Designing a small helical binder for an Anaeramoeba Kelch protein

The target surface in this study was built mostly from helices and loops, with a mixture of hydrophobic, polar and charged side chains. It belongs to a Kelch repeat and BTB domain-containing protein from Anaeramoeba ignava, and the design covering it was a 66-residue minibinder. All structures and binding changes here were computed, not observed in an experiment.

Target sequence, possibly a single domain: MKRIYLNENEKDFTIERASKSFNFHKLILIMRSELYRGMFLSVTNDTSNKVTDYSELSDESFEILEYWIYTNKIKKGIKITQKILDEIERGMDYFQLNESKNNILLMVTEQFKNQN

Starting binder: LTEEDLELYREVLALRKASGDPRASAIFARQFEAIRDAIREEPNPQLLREMRRLLRAVAEEQRARQ

Modelled complex:
Amino acid sequence: MKRIYLNENEKDFTIERASKSFNFHKLILIMRSELYRGMFLSVTNDTSNKVTDYSELSDESFEILEYWIYTNKIKKGIKITQKILDEIERGMDYFQLNESKNNILLMVTEQFKNQN
Amino acid sequence: LTEEDLELYREVLALRKASGDPRASAIFARQFEAIRDAIREEPNPQLLREMRRLLRAVAEEQRARQ
């Protein structure tokens, strides 16, 4: 899955943030997010290749969610703060990452405890 | 991926062609092949189960809408 995360040539969707833009594969978003599945598969949906991100997440928290969406993993070297913990929970709700039992929250919390 | 998974994928692809833009279907096929190849290189059983569940849900929604 890390190979797909690094595959920039096939990415066909952009989430624009104030600081920078993040590129994605629509199929990955359809598979992982009920928000984007509804967006891309609705007959009334916009077929554009980009959207503006209003999640209010920090870039750090957004990158953690991006990596998790592609890999089901959290990078070992990332420092987890209380702010990041809170933002991951909001980000899961915002992007509707409807994984059973909130696996990313468990992983982020565990890494936070190990670092503090 | 099993042969059953590949048949489900082909059904989803056919339903999207029938109801949508052919270019969007071509992009979908390329991205599925990239995911397939990545799973072969680095197996992830949890992600594979999630992919199967979502593909089935997509196929059901598209059949219901046609």

Each variant added two mutations to the current lead, meaning the best binder so far, and was compared with it.

1. Q31V changed the binder's second helix and N44E the following loop. The starting design had no reliable placement on the target, so neither old residue had assignable contacts. According to the prediction, this variant bound worse, and it was dropped. Its placement was also uncertain, leaving the loss unexplained.

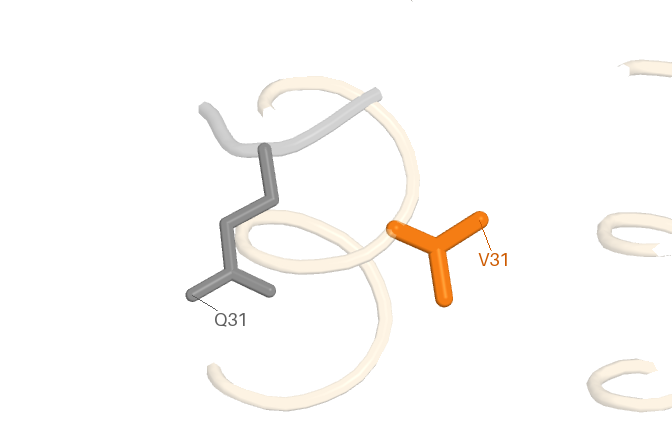
Q31V with the old binder laid onto the new pose, old side chain gray and new orange; target residues, blue in other close-ups, are too distant to appear. Each close-up shows one of several predicted models, with close polar atoms joined by dashes; some don't hold up in repeat predictions, and the text doesn't count them.

2. F28L and R30E, both in helix 2, again replaced residues with unknown partners. With these mutations, predicted binding went down, and the starting design remained the current lead. An aromatic ring was lost and a charge reversed, but no dependable structure showed which mattered.

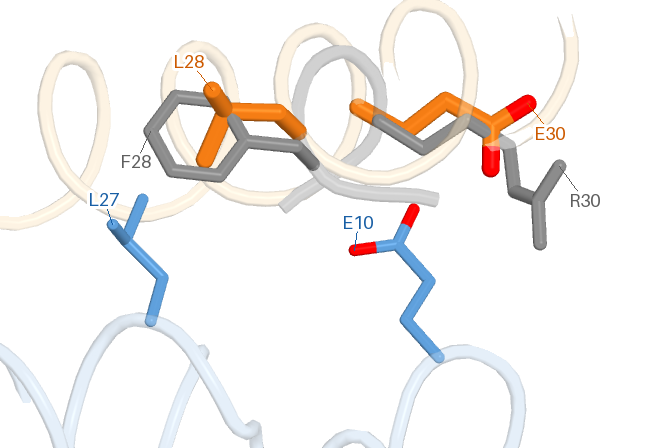
F28L and R30E with target E10 and L27.

3. I27K put a positive charge on helix 2 of the still unplaced binder, and N44D put a negative one in the loop. Modelled engagement was greatly enhanced, and this variant became the current lead. K27 formed a salt bridge with target D12, while D44 rested against target N72 and hydrogen-bonded to it. These separate anchors may have fixed the binder's orientation, though neither mutation was tested alone.

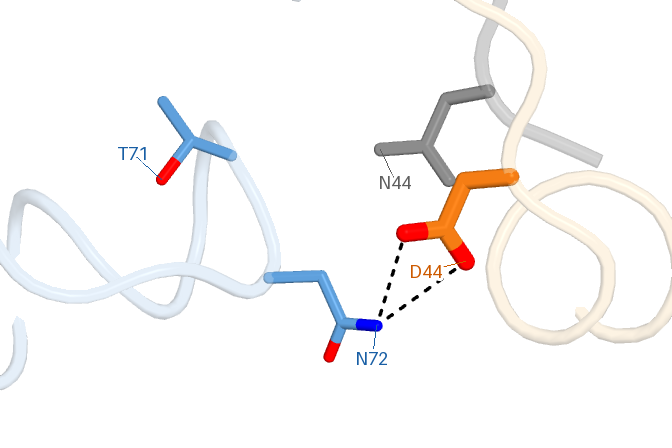
N44D with target T71 and N72.

4. I35L altered a helix 2 residue lying against target I4, L27, I28 and M31. Q46E, in helix 3, replaced a hydrogen-bond partner of target N72, S100 and N103. Predicted binding showed no clear movement, so neither was kept. L35 touched target M1, I4 and M31, and E46 kept the bond to target S100, apparently an adequate substitute arrangement.

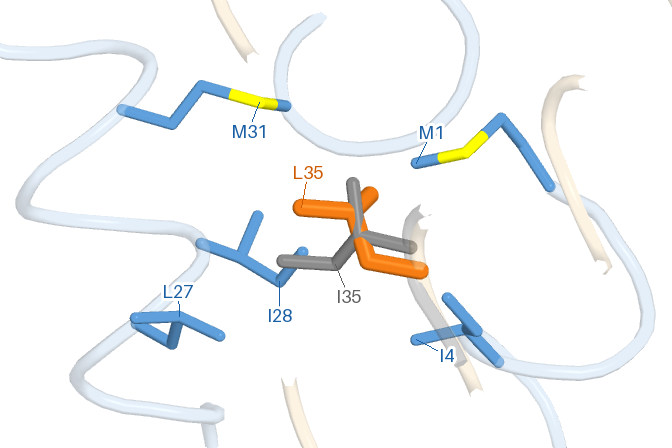
I35L among target M1, I4, L27, I28 and M31.

5. I35F and L47F placed rings at that same hydrophobic position and at a helix 3 leucine touching target R32 and N72. The variant was predicted to bind about equally and was set aside. F35 met only target M1 and M31, whereas F47 spread onto target M1, M31, Y70 and T71. Gains and losses may have cancelled.

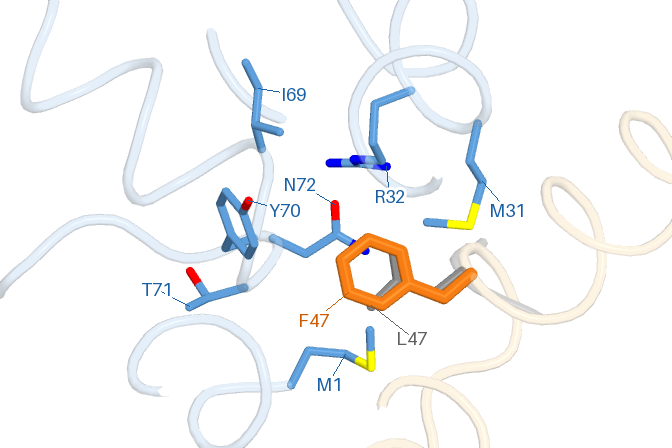
L47F with target M1, M31, R32 and I69 through N72.

6. K27Y removed the lysine paired with target D12, and L47M replaced the leucine against target R32 and N72. The modelled interaction was greatly weakened. Y27 hydrogen-bonded to target D12 and the E10 backbone, and M47 added contact with target M1 and M31. Losing the salt bridge or introducing a more flexible side chain could have outweighed these additions.

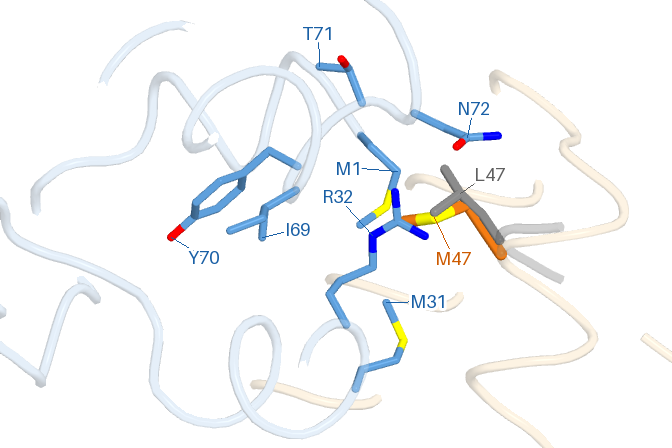
L47M with target M1, M31, R32 and N72.

7. E42N changed a loop residue that grazed target M1, and L54K changed a helix 3 leucine nestled against target L27, I30 and M31. By the prediction, this variant bound far worse. It had no trustworthy pose, plausibly because burying lysine's charge against a hydrophobic patch is costly.

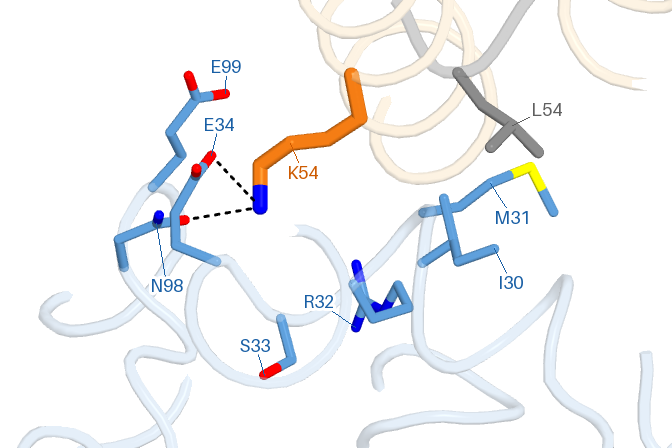
L54K near target I30, M31, E34 and E99.

8. L47I reshaped the leucine beside target R32 and N72, while E61A shortened a helix 3 glutamate lying on target L41. Computed binding fell sharply. I47 touched target M1, M31 and N72 but lost R32, and A61 scarcely reached target L41. Isoleucine's branch next to the backbone may have fitted poorly here.

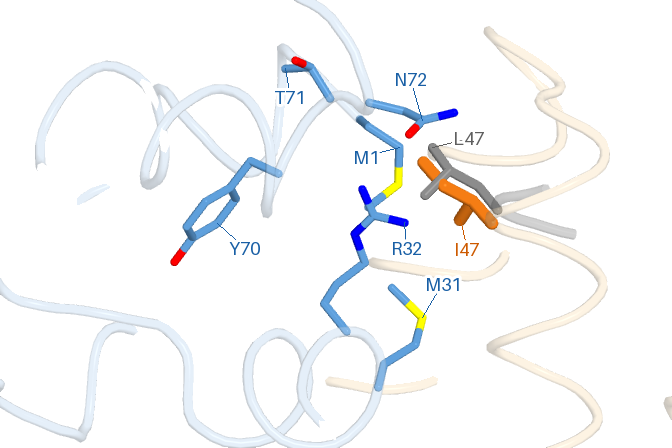
L47I with target M1, M31, R32 and N72.

9. F32L replaced a helix 2 ring that only brushed target L27, and E61A again trimmed the contact with target L41. Predicted engagement was enhanced, and both mutations joined the current lead. L32 settled against target L27, perhaps fitting better than the ring, while A61 made little contact. Since E61A was tolerated here, L47I became the likelier cause of the previous loss.

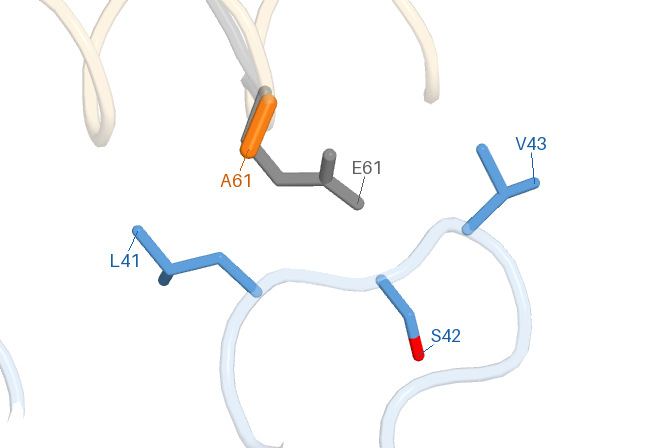
E61A beside target L41, S42 and V43.

10. Q46E and L47V changed neighbours that both touched target N72, with L47 also meeting target R32. The predicted direction was steeply downward, and no reliable pose emerged. Q46E had been tolerated in variant 4, so suspicion fell on valine, which is short and branches like isoleucine.

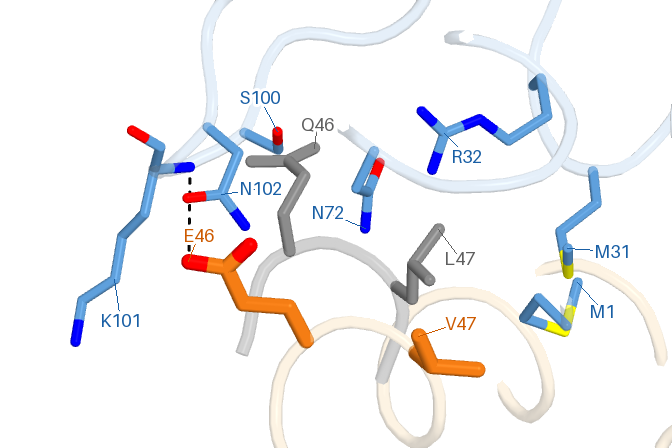
Q46E and L47V with target M31, R32, N72 and S100.

11. D44R reversed the charge of the residue hydrogen-bonded to target N72, and A57L enlarged a helix 3 alanine against target R37. This variant was expected to bind far worse. It could not be placed with confidence, so a broken loop anchor and crowding near target R37 remained only possibilities.

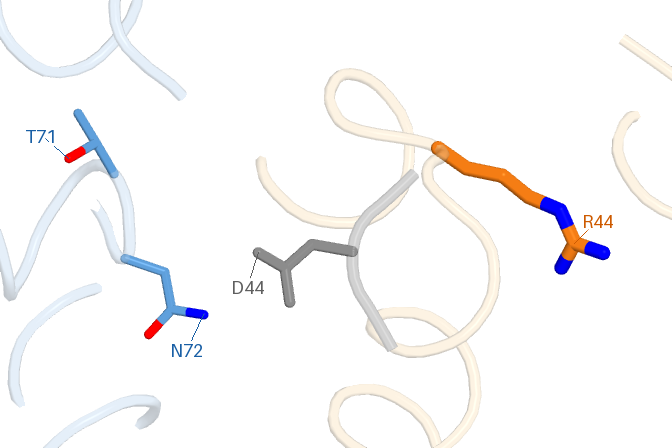
D44R near target T71 and N72, with the variant laid onto the earlier design's pose.

12. Q46S shortened the glutamine on target N72, and R65A removed an arginine at the end of helix 3 that skimmed target S42 and N45. The computed interaction was weakened. S46 hydrogen-bonded to target N72, but binder D44 lost its packing there, and A65 had no lasting partner. Looser packing around the loop may have contributed.

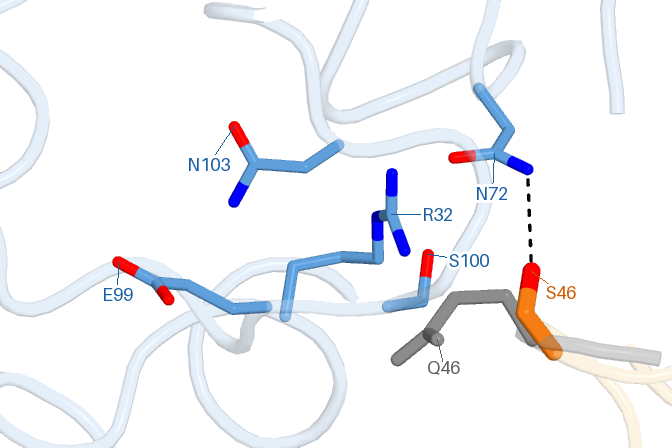
Q46S with target N72, E99, S100 and N103.

13. E41R reversed a helix 2 charge paired with target R3, and L54E replaced the leucine on target L27, I30 and M31. The prediction was much poorer binding, without a settled pose. Repulsion from target R3 and a charge on the hydrophobic patch were both plausible causes, the latter echoing variant 7.

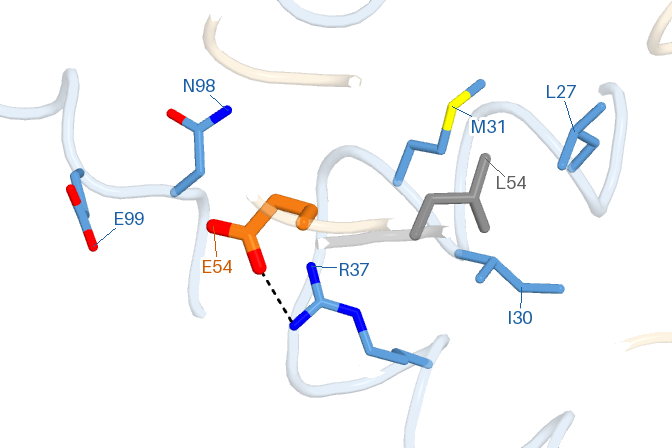
L54E near target L27, I30, M31 and R37.

14. V58I enlarged a helix 3 valine on target L41, and R65D reversed the charge near target S42 and N45. With this pair, modelled binding dropped. I58 still lay on target L41 and D65 found no steady partner, so the contacts offered no clear explanation.

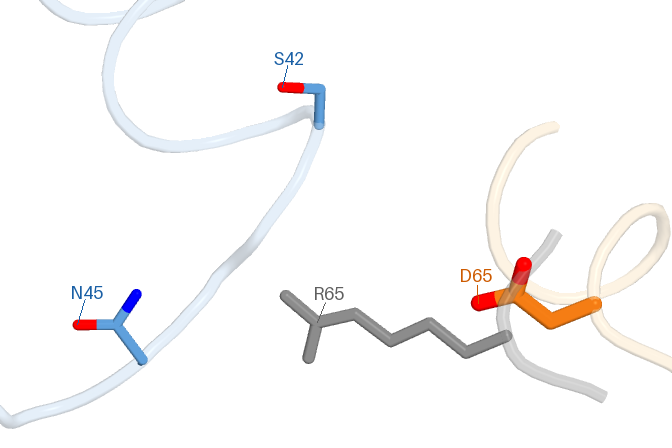
R65D with target S42 and N45.

15. E41I removed the salt bridge to target R3. R53Y replaced a helix 3 arginine that paired with target E99 and lay against the like-charged target R37. Predicted engagement was impaired. I41 hardly reached target R3, and Y53 retained only the packing on target R37, suggesting that the lost charge pairs outweighed any relief from repulsion.

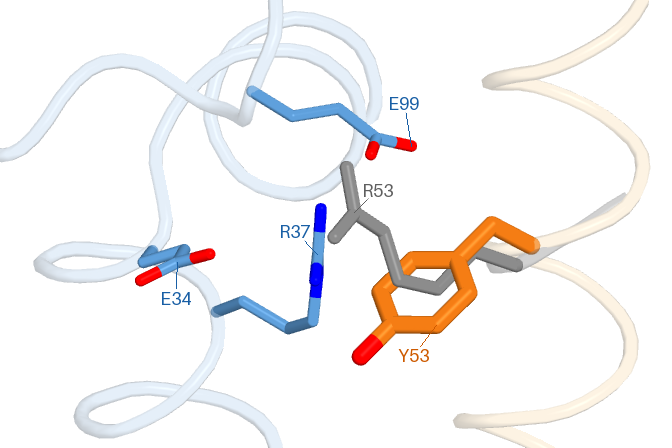
R53Y with target E34, R37 and E99.

16. E50D shortened a helix 3 glutamate paired with target R32 and close to target E99, while R65L replaced the arginine grazing target S42 and N45. Computed binding stayed roughly level, and the current lead stood. D50 preserved the salt bridge, which may have been enough, and hydrogen-bonded to target N98. L65 made no persistent contact.

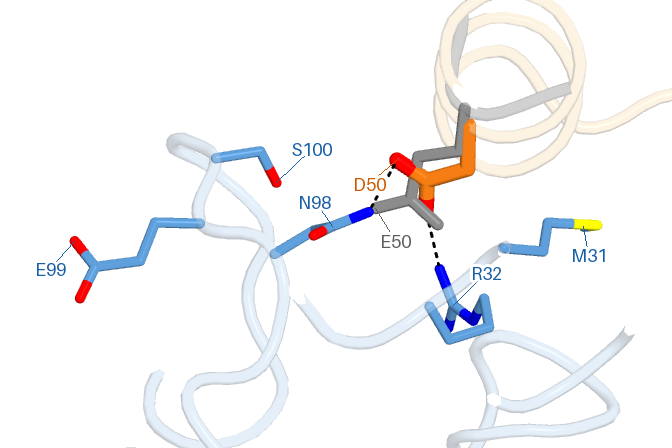
E50D with target M31, R32, N98 and E99.

17. Q31H replaced a glutamine hydrogen-bonded to the backbone of target E10, and A57G removed the methyl group against target R37. The variant was predicted to bind better and became the current lead. H31 kept the backbone bond, added one to the side chain of target E10, and lay against target H25 and L27. Binder R53 gained a salt bridge with target E34, perhaps because glycine allowed a closer approach. Either mutation could have supplied the benefit.

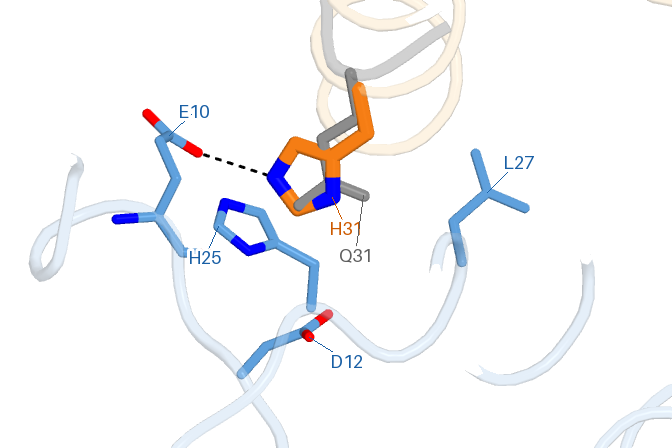
Q31H with target E10, D12, H25 and L27.

Variant 17 was the best overall, carrying I27K, Q31H, F32L, N44D, A57G and E61A. It had a confidently modelled interface and was predicted to bind far better than the starting design.

Final binder: LTEEDLELYREVLALRKASGDPRASAKFARHLEAIRDAIREEPDPQLLREMRRLLRGVAEAQRARQ

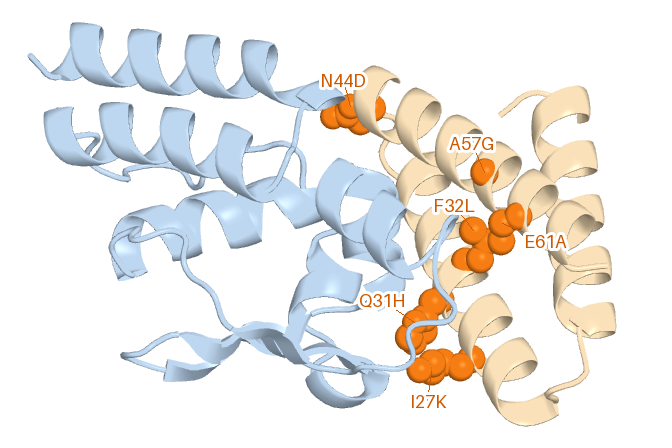
The final complex, with the target pale blue, the binder pale orange and side chains that differ from the start as orange spheres.

For this target, the predictions favored a hydrophobic centre, with binder F28, L32, I35 and L54 covering the patch around target L27 and M31. Position 35 accepted other large hydrophobic residues. Position 47 suited leucine and tolerated phenylalanine, and the best design had small residues at 57 and 61.

Around that centre, they favored matched polar partners: binder K27 for target D12, a hydrogen-bonding ring at 31 for target E10, and aspartate at 44 for target N72. Acids at binder 41 and 50 met target R3 and R32, and arginine at 53 met target E34 or E99. Because mutations came in pairs, individual effects remained inferences, but the predictions argued against a charge at 54, isoleucine, valine or methionine at 47, arginine at 44 combined with bulk at 57, and giving up the surrounding salt bridges.